# Shaping a nanobody to fit Butyrivibrio SUFU

A phenylalanine sits on a helix of the Suppressor of fused protein (SUFU) from Butyrivibrio, in a site where nonpolar helix and strand residues are bordered by polar loops. This protein is our target, and the binder is a nanobody. All structures and outcomes here are computed rather than measured, with effects on binding inferred from models of each complex.

Target sequence: MRNIIVNNGNIDLSFFENFDGVEDKLSFKLIGIKDNLEYLEDIPYRKFEDLAMVPICMVRNAEIGEGHITIKDSHLDLWGITCDRLWENLIENAAKISRIKMVSMSDFLGEEYINDSEVLQNIIIVSNKEQNYGAGAILYPGVLEKISDKYGKNLYVLPASVHEVLVLPERGDENEAEMLESIVRQVNAGVLSREEFLSDKIYYYEKSAGNLAVCE

Starting nanobody: QVQLQESGGGLVQPGGSLRLSCAASGFTISRYAMSWVRQAPGEGREWVSSILAAGWFKWYADSVKGRFTIARDNVKNTLYLLMDSLKSDDTAVYYCAKGDFFSKRGEYDYWGQGTQVTVSS

Structure prediction before any mutation:
């Protein structure tokens, strides 16, 4: 285990030998389930709708910067813990150590107009500082609640990629959900690699219930 | 090491077309908004166009709107600028640029050596 990245210089991974050394570095990334079934077979993931929450261990080192180790079933065996024990505080820890970033499109663009789509002034881009697997931040406690409280609205969540999502306060226009789903599919078809694809589905956060689910 | 290599420039007559490419190495462009910036002789750098990481939105300077198209191919790790209806005012060195996701437009971490576009009659 500690020799996995010896070829990357003098990186000490001895902390990874015991769960005590890993626990405060736990986080997760989001990927789509259907396109990753083989990859997921040896991973102690949690399901959220059509997505997998993949447990990871964050690694920061002055020489390599930031990265992560994907946690496998074999790591649970090494540590002598159950999947339930792994996940007990994982999401709370992920939120605690996260470097979440959120910006509205109007702030990002300044005075530039957004192309042919006219829905976009209130869209919030959500990711992390590393812009790497930042889509998972929508499942951190309190994130969507805070956005929903700011606007006084239910929210649509649009899966731009595994790295970022777009959050849009509900406008209430006729066929809003169908229009947003169509845009997501169009964008997914045009730009993303397979590794970056998250989902063709859109999600709905209901403010009164505090609940996020697939928008059907 | 982050590297950006622009290509596809050249000499073209007014009204002509060019396709610029930017091959990236040392990072995955799919994670970042990417931009084209140009610099005419004796001028400062002028922002031309930007595209979000997943291609969700594209936006353009007024001077090129309707004539230029930015595109990305995240599989090939490559950024493109398709230039149509070229004018003499488009003569410049064109750079592709990487900025932080949250940086203001015009704040770039890296750009290449550029590719020369010359539009002359």
């Amino acid at each position: 285990m500690r020799n996995i990245i010896v070829n990357n210089g003098n990186i000490d991974l001895s902390f990874f030998e015991n769960f005590d050394g890993v626990e405060d570095k736990l986080s997760f990334k989001l990927i789509g389930i259907k396109d990753n079934l083989e990859y997921l077979e040896d991973i102690p993931y949690r399901k959220f709708e059509d997505l997998a929450m993949v447990p990871i261990c964050m690694v920061r080192n002055a020489e390599i910067g930031e990265g992560h180790i994907t946690i496998k079933d074999s790591h649970l065996d090494l540590w002598g813990i159950t999947c339930d024990r792994l996940w007990e505080n994982l999401i709370e820890n992920a939120a605690k150590i996260s470097r979440i970033k959120m910006v509205s499109m109007s702030d990002f663009l300044g005075e530039e107009y957004i192309n042919d789509s006219e829905v976009l002034q209130n869209i919030i881009i959500v990711s992390n500082k590393e812009q790497n697997y930042g889509a998972g931040a929508i499942l951190y406690p309190g994130v969507l609640e805070k956005i929903s409280d700011k606007y006084g609205k239910n929210l649509y969540v649009l899966p731009a990629s595994v790295h970022e999502v777009l959050v849009l306060p509900e406008r209430g226009d006729e066929n809003e959900a169908e229009m947003l789903e169509s845009i997501v599919r169009q964008v997914n078809a045009g730009v993303l690699s397979r590794e970056e694809f998250l989902s063709d589905k859109i999600y709905y956060y209901e403010k009164s219930a505090g609940n996020l689910a697939v928008c059907e | 090491q982050v590297q950006l290599q622009e290509s596809g420039g050249g000499l073209v007559q007014p009204g002509g077309s060019l396709r610029l490419s930017c091959a990236a190495s040392g990072f995955t462009i799919s994670r970042y908004a990417m931009s084209w910036v140009r610099q005419a002789p004796g001028e400062g750098r002028e922002w031309v166009s930007s595209i979000l990481a997943a291609g969700w939105f594209k936006w353009y300077a007024d001077s090129v709107k309707g004539r230029f198209t930015i595109a990305r191919d995240n599989v090939k790790n490559t950024l493109y600028l398709l230039m149509d209806s070229l004018k003499s005012d488009d003569t410049a060195v064109y750079y592709c640029a990487k900025g932080d996701f949250f940086s203001k437009r015009g704040e770039y971490d890296y750009w290449g050596q550029g590719t020369q576009v010359t539009v002359s009659s």

Numbering runs sequentially along each chain, without an antibody scheme, which makes that phenylalanine F108. At the start, the binder's CDR2 lies against nonpolar residues, CDR1 meets the target loop around Q131, and CDR3 rests on strands. Each design mutates the incumbent, the best design so far.

## 1. F102S

Predicted affinity falls with F102S. In CDR3, the binder's F102 lies against target strand residues K101 and V103. Serine is probably too small to replace that packing, although the variant cannot be placed reliably. The starting design remains the incumbent.

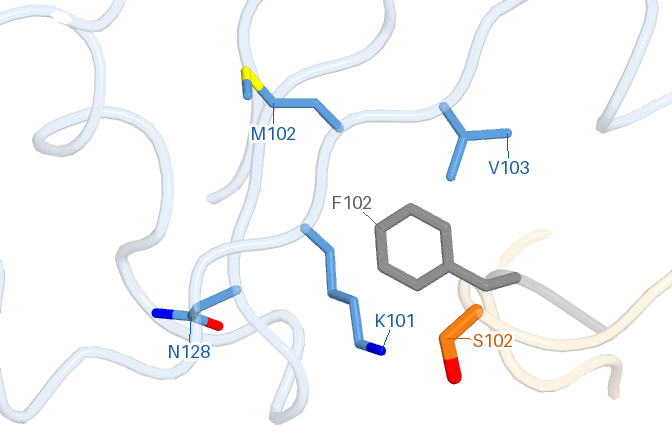
F102S beside target K101 and V103, with the old side chain gray, the new one orange and target residues blue. Only one of the repeated predictions is pictured each time, with dashes for its possible hydrogen bonds; the text counts only contacts that most of the models share.

## 2. S30L/F102D

S30L/F102D sends predicted affinity sharply down. Leucine cannot make the side-chain hydrogen bond from S30, in CDR1, to target E196, and aspartate removes the ring lying on target V103. No dependable pose emerges to show what each costs, and both are dropped.

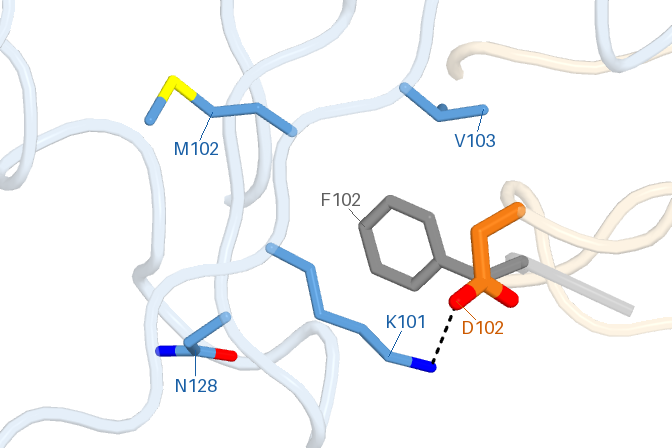
F102D with target K101, M102, V103 and N128.

## 3. W56Y

With W56Y, predicted affinity falls steeply. The binder's W56, in CDR2, occupies a hydrophobic patch formed by target L158, L166, I183, V184 and V187. Tyrosine's shape and hydroxyl may suit this patch poorly, but its placement is uncertain. The incumbent stands.

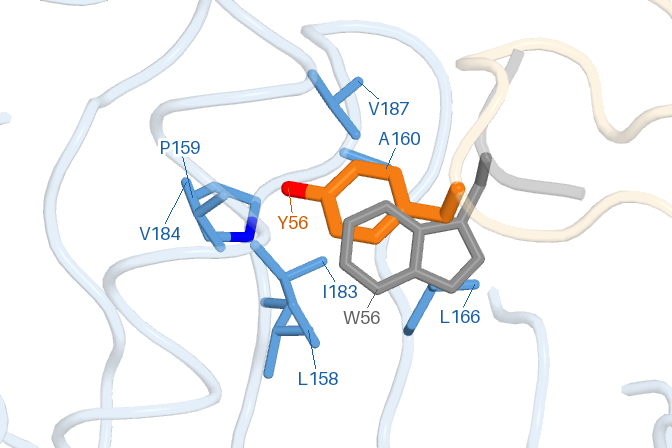
W56Y among target L158, L166, I183, V184 and V187.

## 4. W56K

W56K lowers predicted affinity and is set aside. A charged tip is plausibly unwelcome on the same nonpolar patch. The model settles on no clear pose, and the contacts do not explain why lysine costs less than tyrosine.

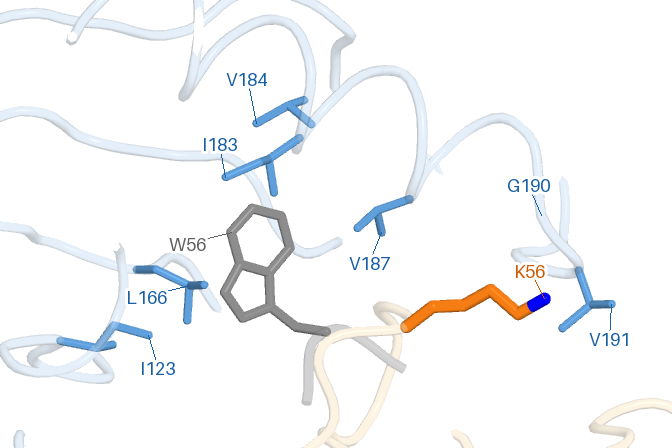
W56K near target L166, I183, V184 and V187.

## 5. G99R/F102S

Predicted affinity rises with G99R/F102S. In CDR3, G99 has no lasting target contact, whereas R99 lies against target F108 and hydrogen-bonds to its backbone. S102 gives up the old ring's contacts, but elsewhere binder A33 gains target F108, binder W47 gains target Y113, and binder F101 gains target K101.

Because F102S alone is unfavorable, the credit points to G99R. Arginine offers both a hydrocarbon stem for packing and a tip that donates hydrogen bonds. Both mutations enter the new incumbent.

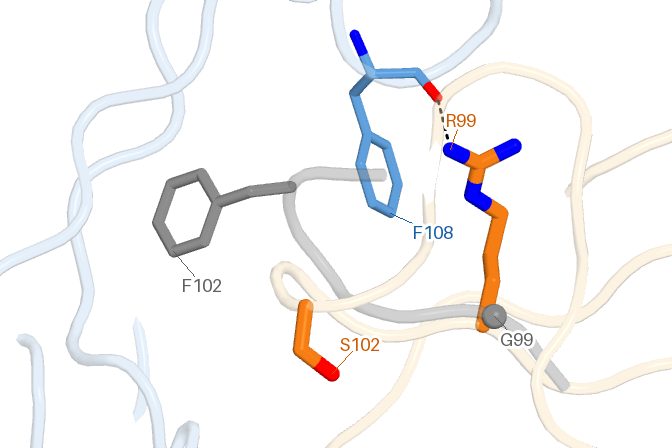
G99R/F102S beside target F108, with the old binder laid onto the new pose.

## 6. L52D/F101V

L52D/F101V brings a large fall in predicted affinity. In the incumbent, L52 of CDR2 touches target M105 and L166, while F101 of CDR3 spreads over a surface including target V103, F108 and I125. Aspartate would put charge among nonpolar groups, and valine has less reach than phenylalanine. Either could contribute, but the pose is unresolved. Neither is kept.

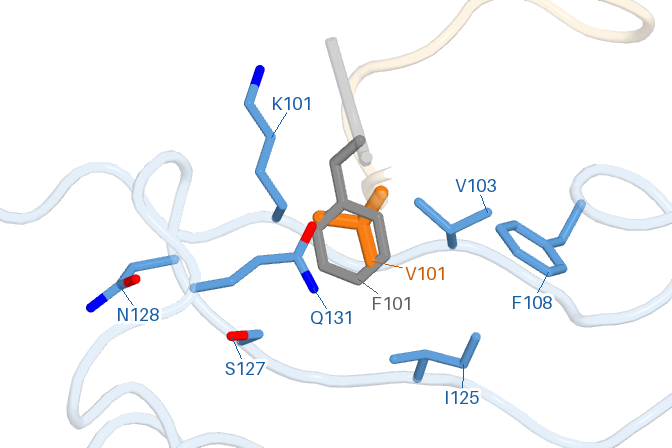
F101V with target V103, F108, I125 and Q131.

## 7. Y32N/R99W

Predicted affinity drops heavily for Y32N/R99W, so the incumbent holds. The binder loses the CDR1 ring resting on target Q131 and the arginine engaging target F108. Tryptophan might seem a natural partner for phenylalanine, yet this pair yields no reliable complex, and the two effects cannot be separated.

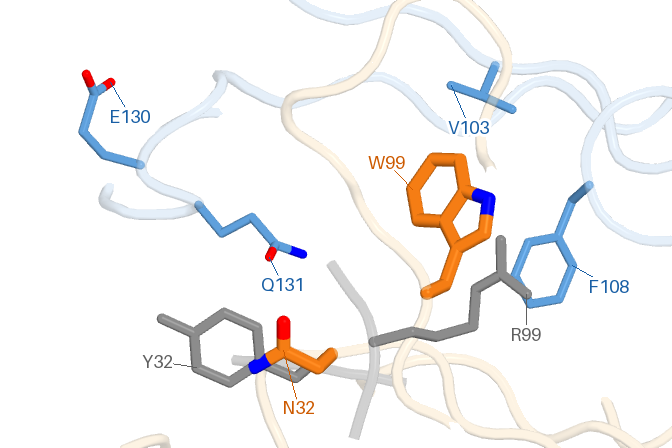
Y32N/R99W near target V103, F108, E130 and Q131.

## 8. L52G/F57R

For L52G/F57R, predicted affinity falls a long way. Both CDR2 residues contact target M105 and L166, and F57 also reaches target L120 and I123. Glycine removes a side chain and arginine adds charge, which together probably spoil the hydrophobic fit. The variant has no trustworthy pose and is discarded.

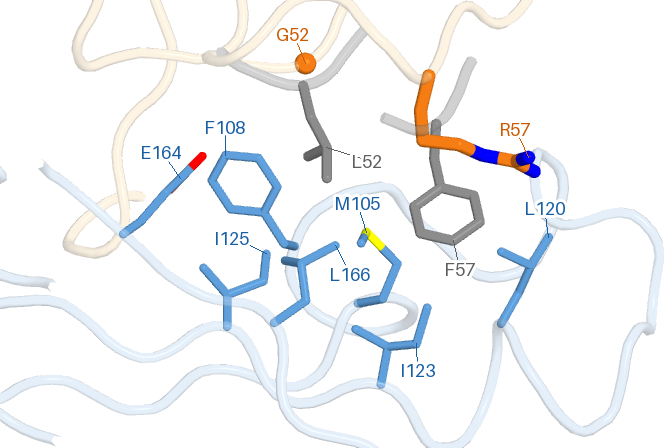
L52G/F57R among target M105, L120, I123 and L166.

## 9. S30Y/R31T

S30Y/R31T greatly reduces predicted affinity and is not retained. In CDR1, S30 hydrogen-bonds to target E196, while R31 bonds to the backbone of target E130 and Q131 and leans on N132 and H163. Threonine likely cannot reach as far, and tyrosine may crowd the serine's place, though the new geometry is uncertain.

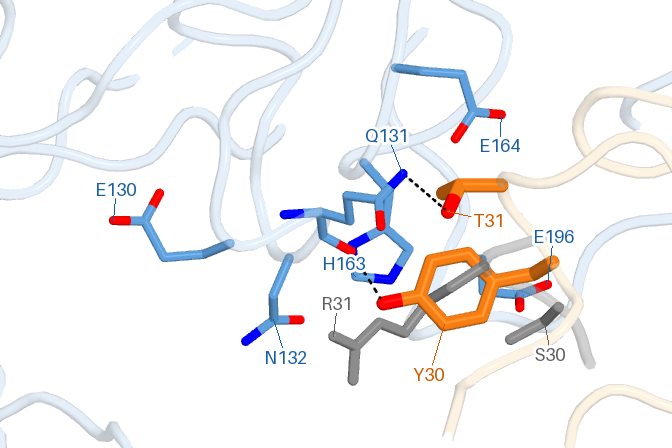
S30Y/R31T with target E130, Q131, N132, H163 and E196.

## 10. R31N/W56S

A steep fall in predicted affinity follows R31N/W56S. The binder's N31 only grazes target Q131 and N132. Its S56 hydrogen-bonds to the backbone of target A160 but leaves the rest of the hydrophobic patch.

The pose shifts, bringing new contacts with target L109, E164 and E196, while binder S30 loses its hydrogen bond, Y32 leaves target Q131 and L52 leaves target M105. The gains apparently do not repay the losses, and the incumbent stays.

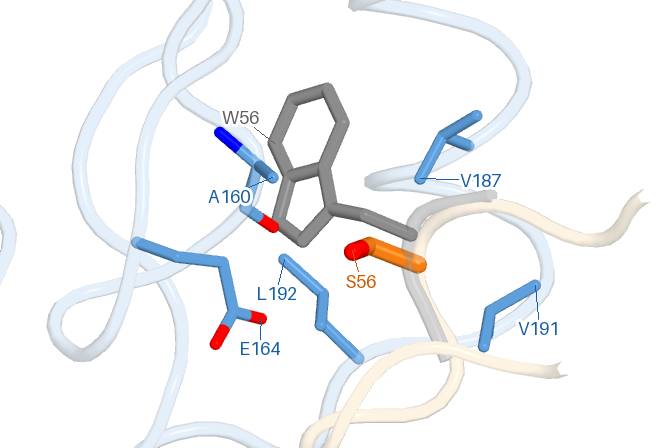
W56S near target A160, V187 and V191, with the old binder laid onto the new pose.

## 11. R31N/W56I

R31N/W56I cuts predicted affinity severely. Isoleucine keeps binder position 56 nonpolar, but asparagine lacks arginine's reach toward the target loop. With two mutations and no dependable pose, isoleucine cannot be judged on its own. Both are left behind.

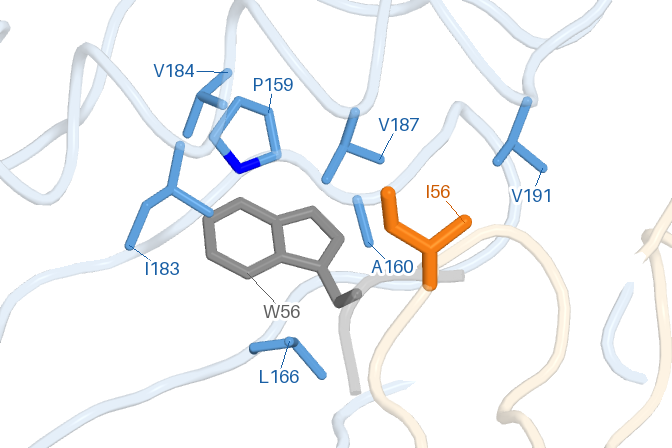
W56I among target A160, L166, I183 and V187, with the variant laid onto the earlier design's pose.

## 12. A53G/F101R

Predicted affinity falls sharply with A53G/F101R. In CDR2, A53 only brushes target E164, whereas binder F101 covers a broad, largely nonpolar surface. Charge there is a plausible cause, although glycine could also loosen CDR2. The model cannot place this variant firmly, and the incumbent is unchanged.

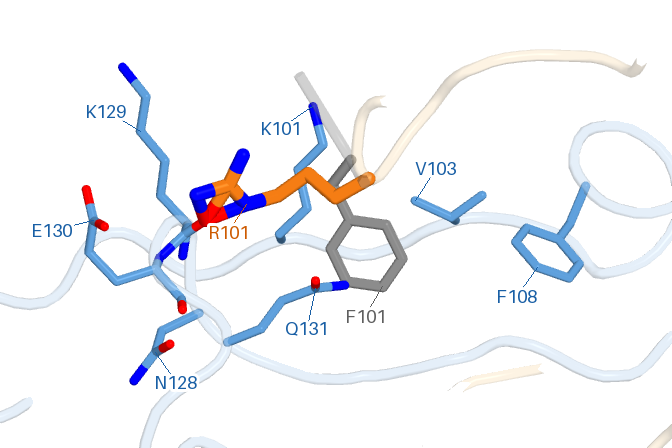
F101R with target K101, V103, F108 and Q131.

## 13. W59K/R99N

W59K/R99N lowers predicted affinity. In CDR2, W59 rests on target M105, L109 and I114. K59 keeps L109, bonds to its backbone and touches target Y113. Meanwhile, N99 loses arginine's hold on target F108, and binder F57 slips off target L166. Lysine's new contacts seem insufficient to compensate, and the pair is dropped.

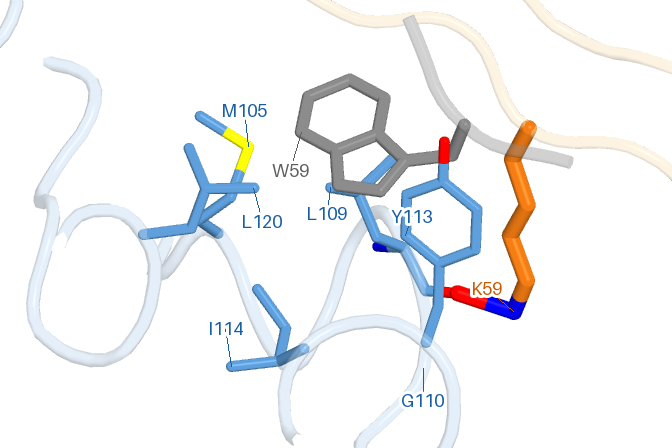
W59K beside target M105, L109, Y113 and I114.

## 14. R31Y

R31Y alone produces a large fall in predicted affinity, so R31 stays. This design isolates the importance of that binder position. Although the pose is uncertain, tyrosine presumably cannot reproduce arginine's hydrogen bonds to the backbone of target E130 and Q131.

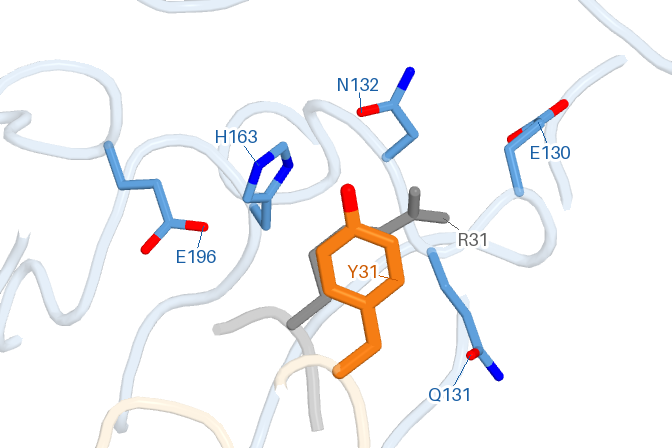
R31Y near target E130, Q131, N132 and H163.

## 15. A54T

With A54T, predicted affinity declines. In CDR2, threonine keeps alanine's contact with target A160 and adds target L192, but binder W56 loses its own contact with A160. The larger, branched side chain may disturb its neighbor's fit. Alanine is retained.

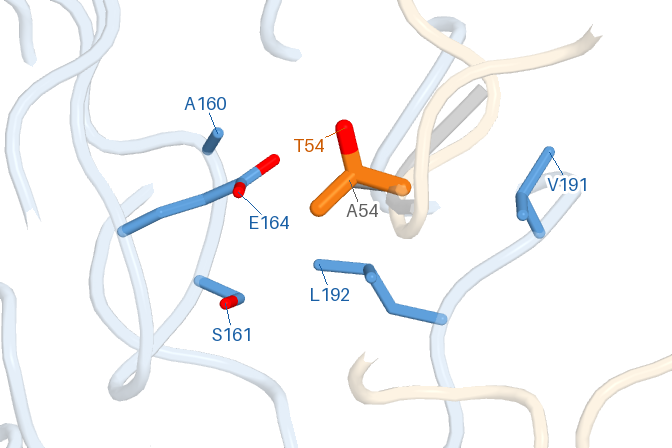
A54T with target A160, S161 and L192.

## 16. R31Y/L52K

R31Y/L52K leaves predicted affinity far below the incumbent's and is rejected. R31Y is already costly alone. Lysine at binder position 52 would also bring charge toward target M105 and L166, but no clear pose forms and its separate effect is unknown.

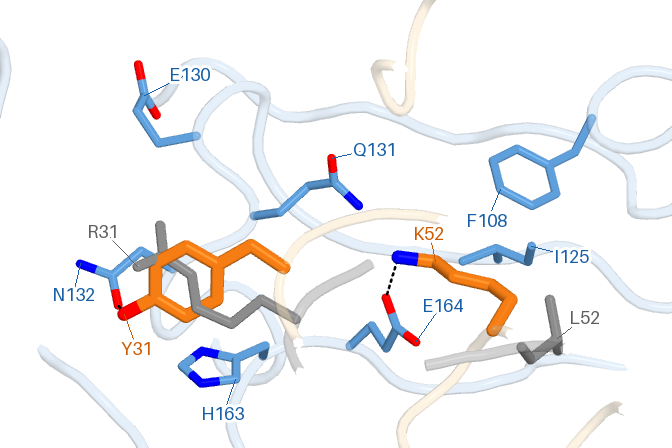
R31Y/L52K among target F108, I125, Q131 and H163.

## 17. W56L/F57I

Predicted affinity rises for W56L/F57I, which becomes the incumbent. The binder's L56 retains target A160, L166, I183, V184 and V187, giving up only L158. Its I57 keeps the same partners as F57. Aliphatic side chains may nest more comfortably on this surface, but the contacts alone do not explain the gain, and neither mutation can claim it individually.

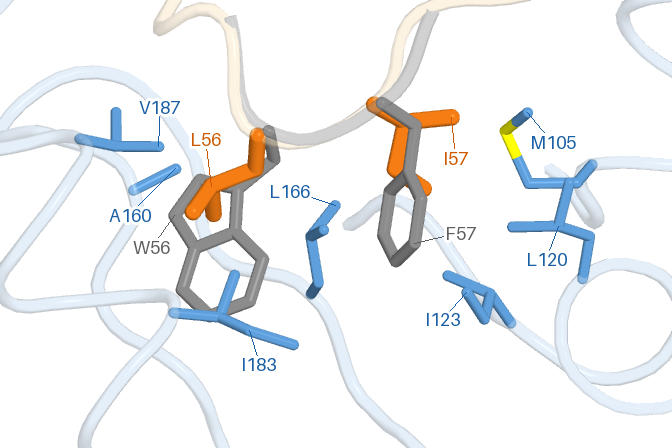
W56L/F57I with target M105, L120, L166, I183 and V187.

## 18. F101L

F101L raises predicted affinity and is carried forward. The binder's L101 gives up target K101, V103 and S127 but holds F108, I125 and Q131, and its backbone hydrogen-bonds to Q131. Leucine may let that backbone settle better while keeping more reach than valine and avoiding arginine's charge.

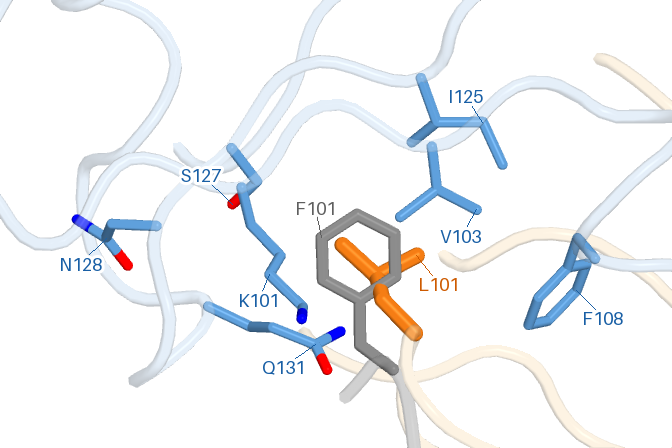
F101L beside target V103, F108, I125 and Q131.

## What this target wants

Design 18 is the best overall. It carries W56L/F57I/G99R/F101L/F102S, its modelled interface is confident, and its predicted affinity is far above that of the start.

Final nanobody: QVQLQESGGGLVQPGGSLRLSCAASGFTISRYAMSWVRQAPGEGREWVSSILAAGLIKWYADSVKGRFTIARDNVKNTLYLLMDSLKSDDTAVYYCAKRDLSSKRGEYDYWGQGTQVTVSS

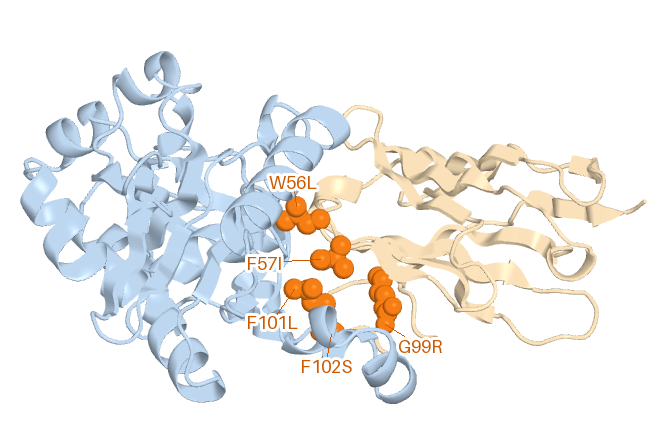
The final complex, with the target pale blue, the binder pale orange and side chains that differ from the start as orange spheres.

The predictions favor a nonpolar core of binder L52, L56, I57, W59 and L101, covering the target from M105 and F108 across to L166 and V187. Fit appears to matter more than bulk, since aliphatic residues outperform the original rings at 101 and, as a pair, at 56 and 57. Binder position 54 does better with alanine than threonine.

Around that core, they favor arginines that reach target backbone: R31 at E130 and Q131, and R99 at F108. The final model also keeps binder S30 bonded to target E196 and binder R105 paired with target E112, though neither is tested alone.

The predictions argue against tyrosine at binder position 31, tyrosine or lysine at 56, and removing the ring at 102 without a compensating mutation such as G99R. Charge at 52, 57 or 101 also looks best avoided, although that evidence comes only from paired mutations.